Designing a minibinder against Ankyrin repeat protein A

The target was Ankyrin repeat protein A, a putative type III effector from Escherichia coli.

Target sequence: MANGDADMLKIVLNALPLLIRTCHLTKEQVLDLLKAKDFYGCPGLYLAMQNGHSDIVKVILEALPSLAQEINISASDIVDLLTAKSLARDTGLFMAMQRGHMNVINTIFNALPTLFNTFKFDKKI

Starting binder: SREEKLKILEEITEEFRKIAKKFEDLIRPYLLDPDFSLEEGMEKKEGVVNEFEYYNNLYRAVEALL

Every complex here was modeled, and every binding outcome is a prediction drawn from those models.

The first mutant combined I19->F, Y30->F, D33->F and F36->D, and predicted affinity fell sharply. Binder I19 had rested against target M97 and Y30 against target L112, while loop residues 33 and 36 touched little. The mutant could not be placed reliably, leaving the cause unclear, and the starting binder remained the parent sequence.

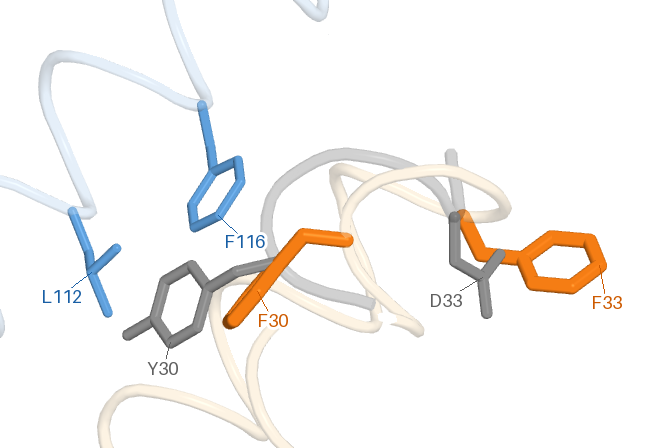
Y30->F and D33->F with target L112 and F116, showing old side chains in gray, new ones in orange and target residues in blue. Dashes in these pictures mark polar contacts in a single prediction; the text counts only contacts that most of the models share.

F23->T, in the first helix, was superior by the score. The phenylalanine had reached target L93, M97, I105, I108 and F109, and threonine kept only L93 and F109. Binder A20 gained target L93, perhaps through a small shift in fit, but the contacts did not really explain the improvement. This became the parent sequence.

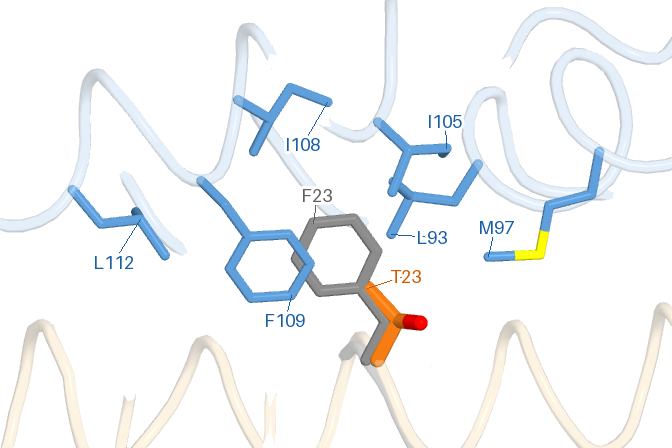
F23->T with target L93, M97, I105, I108, F109 and L112.

Together, A20->Y, L26->M, Y30->I and K45->W were expected to hurt badly and were dropped. Binder Y20 hydrogen-bonded to target T91, and W45 spread across target I108, F109 and L112. However, binder T13 and F16 lost target F94, and M26 lost target F109. The added bulk may have displaced the first helix, though no single mutation could be blamed.

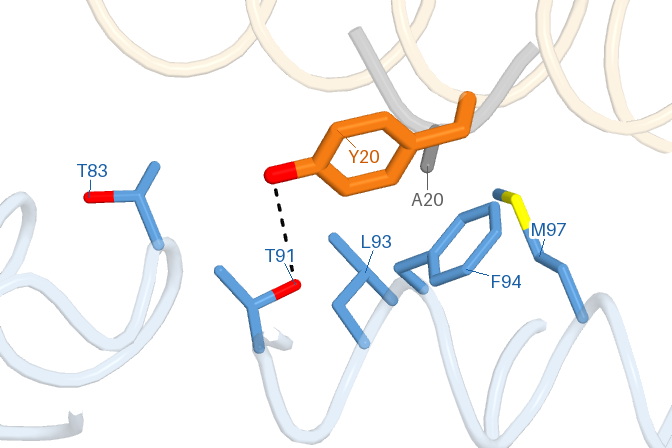
A20->Y with target T83, T91, L93, F94 and M97.

N56->S, in the second helix, lowered predicted affinity and was not kept. Asparagine had brushed target M97 and G100, whereas the shorter serine grazed only G100. Binder R60 also lost its hydrogen bond to the backbone of target Q98. Such slight contacts left the cause uncertain.

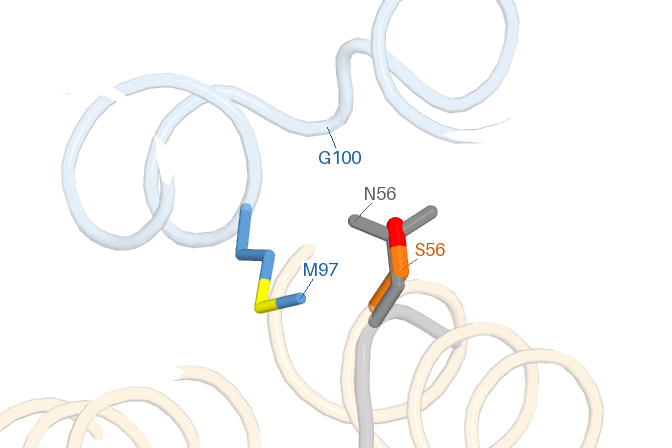
N56->S with target M97 and G100.

With L32->Q, the binder was inferior by the score, so leucine stayed. It had covered target A75, S76 and V79, and glutamine retained only V79. A polar amide was probably a poorer cover for this largely nonpolar patch.

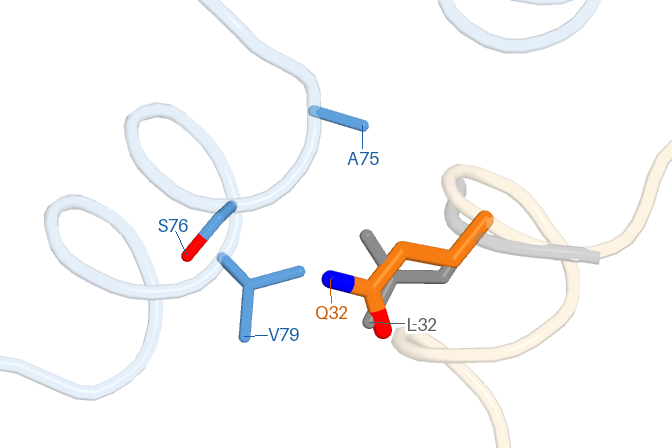
L32->Q with target A75, S76 and V79.

The next mutant carried F36->E, L38->P, K45->L and E46->R, and predicted affinity rose. Binder P38 kept target F116 and L45 kept target F109, while E36 and R46 had no stable contacts. Elsewhere, binder Y30 and L31 gained target F116, and M42 reached target P113. Better packing around these nonpolar residues may have helped, but the credit belonged to the set. All four entered the parent sequence.

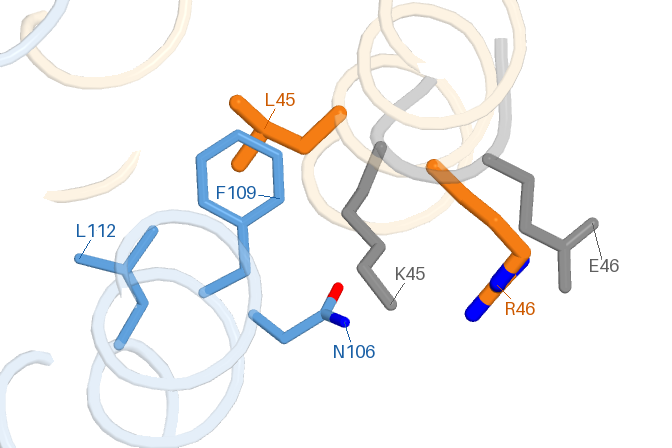
K45->L and E46->R with target N106, F109 and L112.

A20->L brought a steep fall in predicted affinity and was discarded. Alanine had sat against target F94, and with leucine no dependable complex emerged. Together with the earlier tyrosine mutant, this suggested little room for a large side chain here.

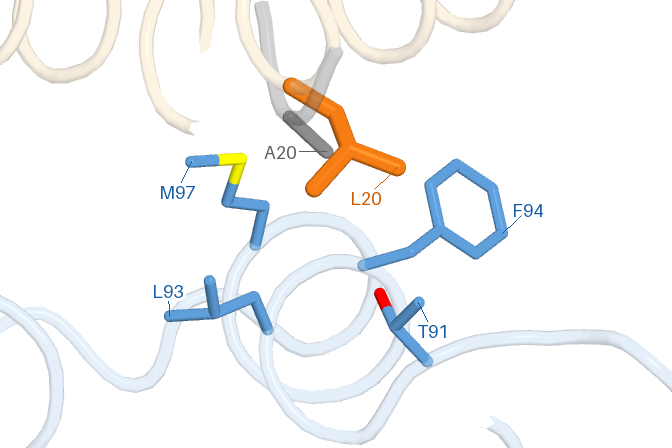
A20->L with target T91, L93, F94 and M97.

A mutant with R17->K, E24->L, L32->A and M42->A was far inferior by the score and was set aside. In the parent sequence, R17 formed a salt bridge with target D90, E24 hydrogen-bonded to target T91, L32 covered target A75, S76 and V79, and M42 met target P113. Leucine could not make that hydrogen bond and alanines offered less surface, but without a reliable model the effects could not be separated.

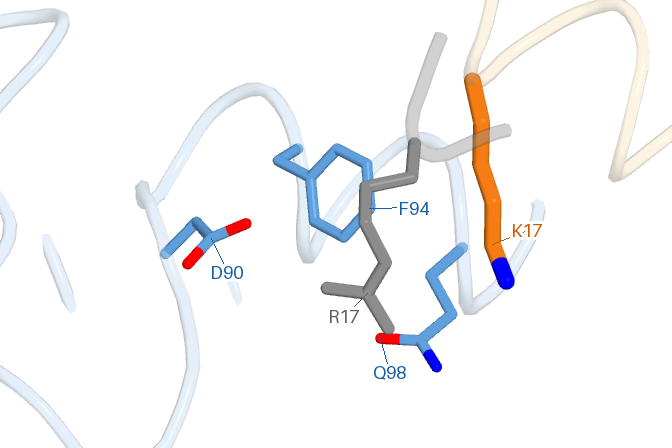
R17->K with target D90, F94 and Q98.

On its own, R17->N was expected to hurt. Asparagine still touched target F94, but the salt bridge to target D90 disappeared, and binder T23 lost target L93. Arginine's reach and positive charge seemed to suit the acidic D90, and it was retained.

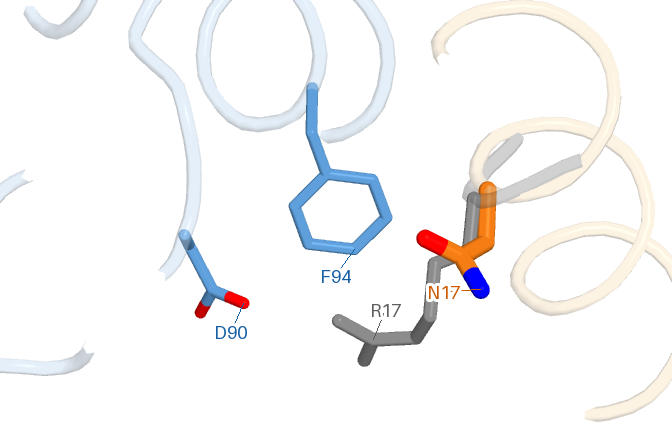
R17->N with target D90 and F94.

T23->F restored the original residue, and predicted affinity rose. Threonine had touched target L93 and F109, while the ring lay against L93, M97 and I108. Binder T13, E24 and M42 also gained target Q98, L93 and F109, respectively. Since the opposite swap had helped earlier, the preference apparently depended on the intervening mutations at 36, 38, 45 and 46. The mutant became the parent sequence.

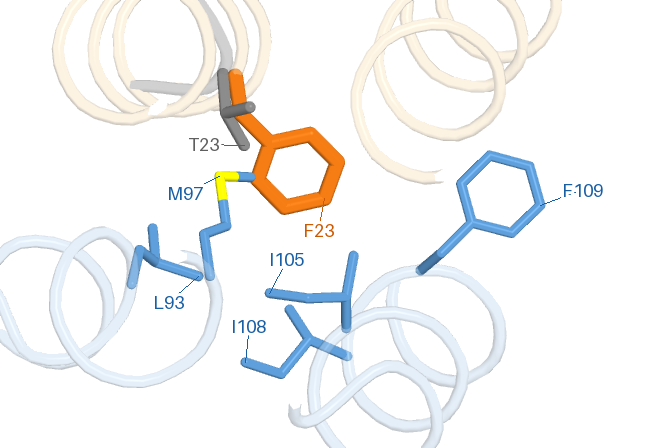
T23->F with target L93, M97, I105, I108 and F109.

L45->R left predicted affinity about level, and leucine stayed. Arginine kept target F109 and added F116, but binder Y30 lost target L112 and F116. Arginine's long hydrocarbon stem could plausibly stand in for leucine against an aromatic ring.

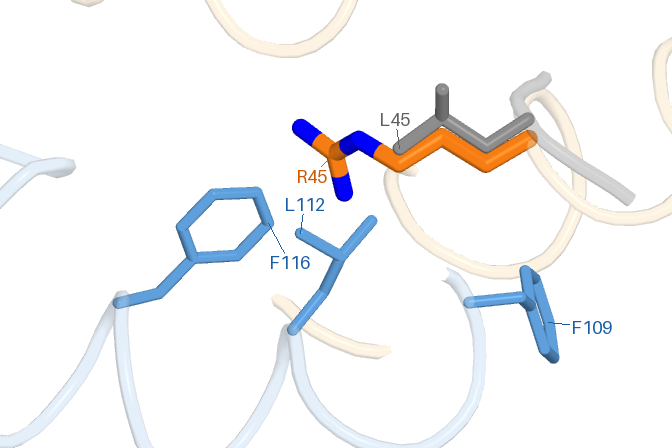
L45->R with target F109, L112 and F116.

R60->K was likewise about even by the score and was not adopted. Lysine lost arginine's hydrogen bond to the backbone of target Q98 and found no lasting replacement. That bond seemed to contribute little, making it a weak explanation for the earlier N56->S result.

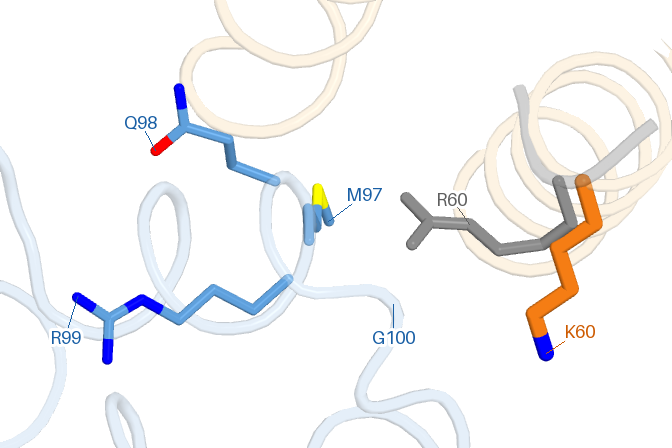
R60->K with target M97, Q98, R99 and G100.

Combining F23->V, E24->Q, L32->F and L45->Y sent predicted affinity far down, and the parent sequence stood. The mutations shrank the side chain facing target L93, M97 and I108, removed the charge beside target T91, and put rings where leucines had met target V79 and F109. The binder's position was too uncertain to show which mattered.

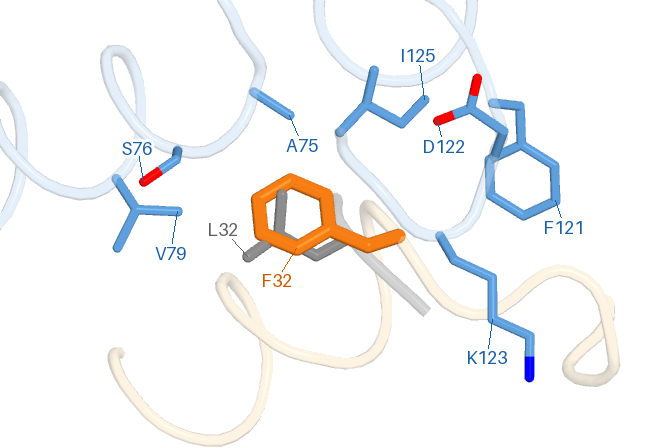
L32->F with target A75, S76, V79, F121, D122, K123 and I125.

R60->Y made no clear difference to predicted affinity and was not carried forward. Tyrosine gave up the hydrogen bond to target Q98 and only skimmed R99 and G100, again suggesting a tolerant position.

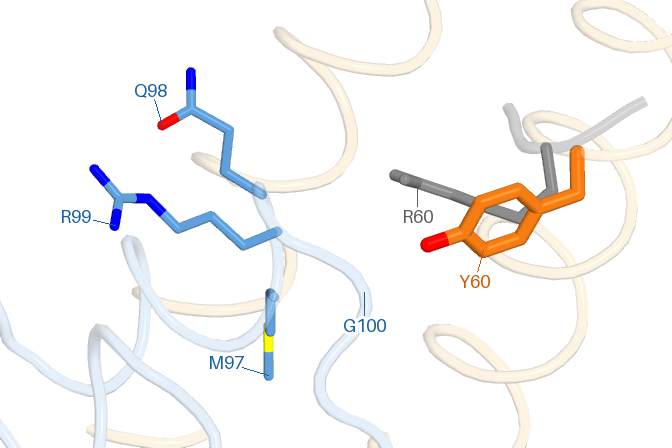
R60->Y with target M97, Q98, R99 and G100.

Y30->F, M42->F, F52->D and E53->D together were expected to hurt greatly and were rejected. The new rings preserved the old packing, and binder F30 added a backbone hydrogen bond to target K120. But D52 lost the phenylalanine's hold on target M97, G100, M102 and I105, and D53 lost M102. Replacing a ring with a short, charged side chain on that nonpolar patch was the likeliest cause, though it was not tested alone.

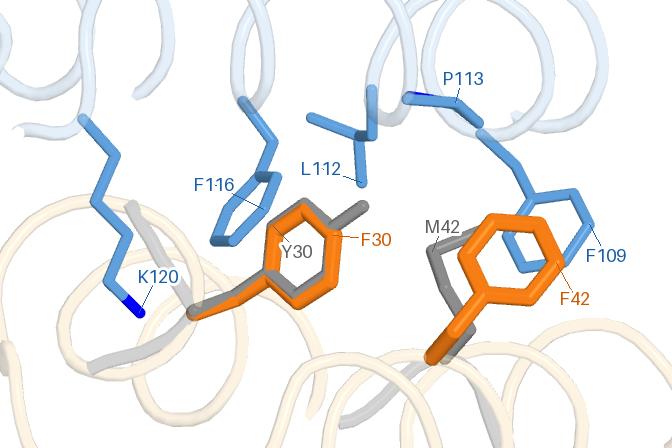
Y30->F and M42->F with target F109, L112, P113, F116 and K120.

For E24->D, L31->A, M42->V and L45->K, predicted affinity dropped heavily, and none was kept. No trustworthy complex was obtained. Shorter side chains may have pulled binder position 24 away from target T91, position 31 from target I78, V79, L115 and F116, and position 42 from target F109 and P113.

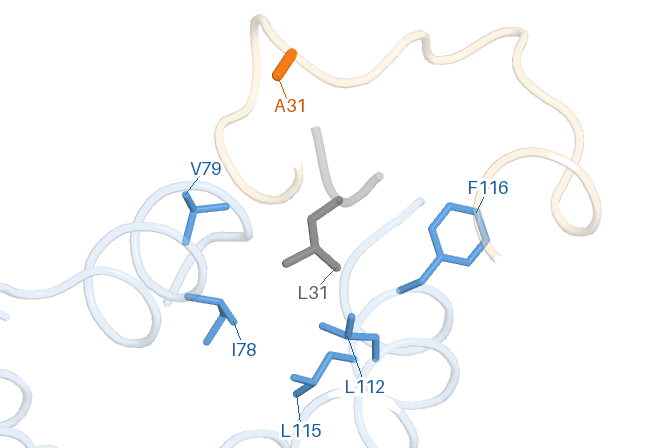
L31->A, laid onto the pose of the parent sequence, with target I78, V79, L112, L115 and F116.

L31->W was inferior by the score, so leucine remained. Tryptophan kept leucine's partners and added target A75, L82 and L112, while binder Y30 lost L112. The larger ring may have crowded its neighbor, and its extra contacts brought no predicted benefit.

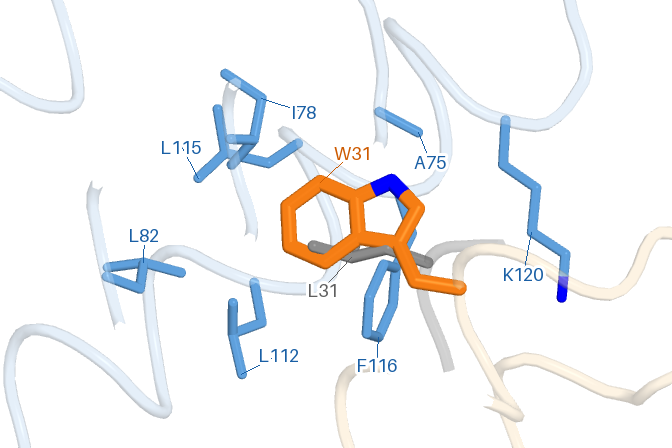
L31->W with target A75, I78, L82, L112, L115, F116 and K120.

The best design was therefore the parent sequence left by T23->F. It differed from the start by F36->E, L38->P, K45->L and E46->R, was far superior by the score, and had a confidently modeled interface.

Final binder: SREEKLKILEEITEEFRKIAKKFEDLIRPYLLDPDESPEEGMEKLRGVVNEFEYYNNLYRAVEALL

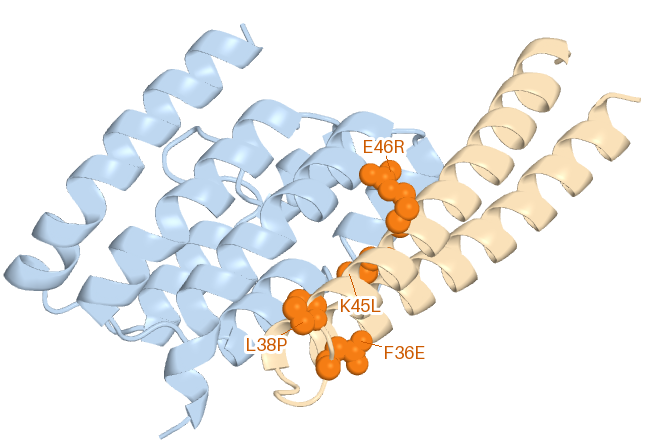
The final complex, with the target in pale blue, the binder in pale orange and side chains that differ from the start as orange spheres.

Overall, the predictions favored well-fitted nonpolar side chains along both binder helices. Single mutations supported a small A20 against target F94, L31 against target I78, V79, L115 and F116, and L32 over target A75, S76 and V79. F23 suited target L93, M97 and I108, though it beat threonine only in the later background. The modeled interface also rested on binder F16 against target F94, M97 and Q98, F52 against target M97, M102 and I105, and Y30, P38, M42 and L45 around target F109 to F116, although most of these were never tested alone.

Among polar residues, the predictions favored R17 beside target D90 and asparagine over serine at 56. Binder E24, hydrogen-bonded to target T91, was replaced only in combinations, all of which fared poorly. Position 45 accepted leucine or arginine, and position 60 accepted arginine, lysine or tyrosine. They disfavored bulk at 20, tryptophan at 31, glutamine at 32, loss of the positive charge at 17 and, less certainly, an acid at 52.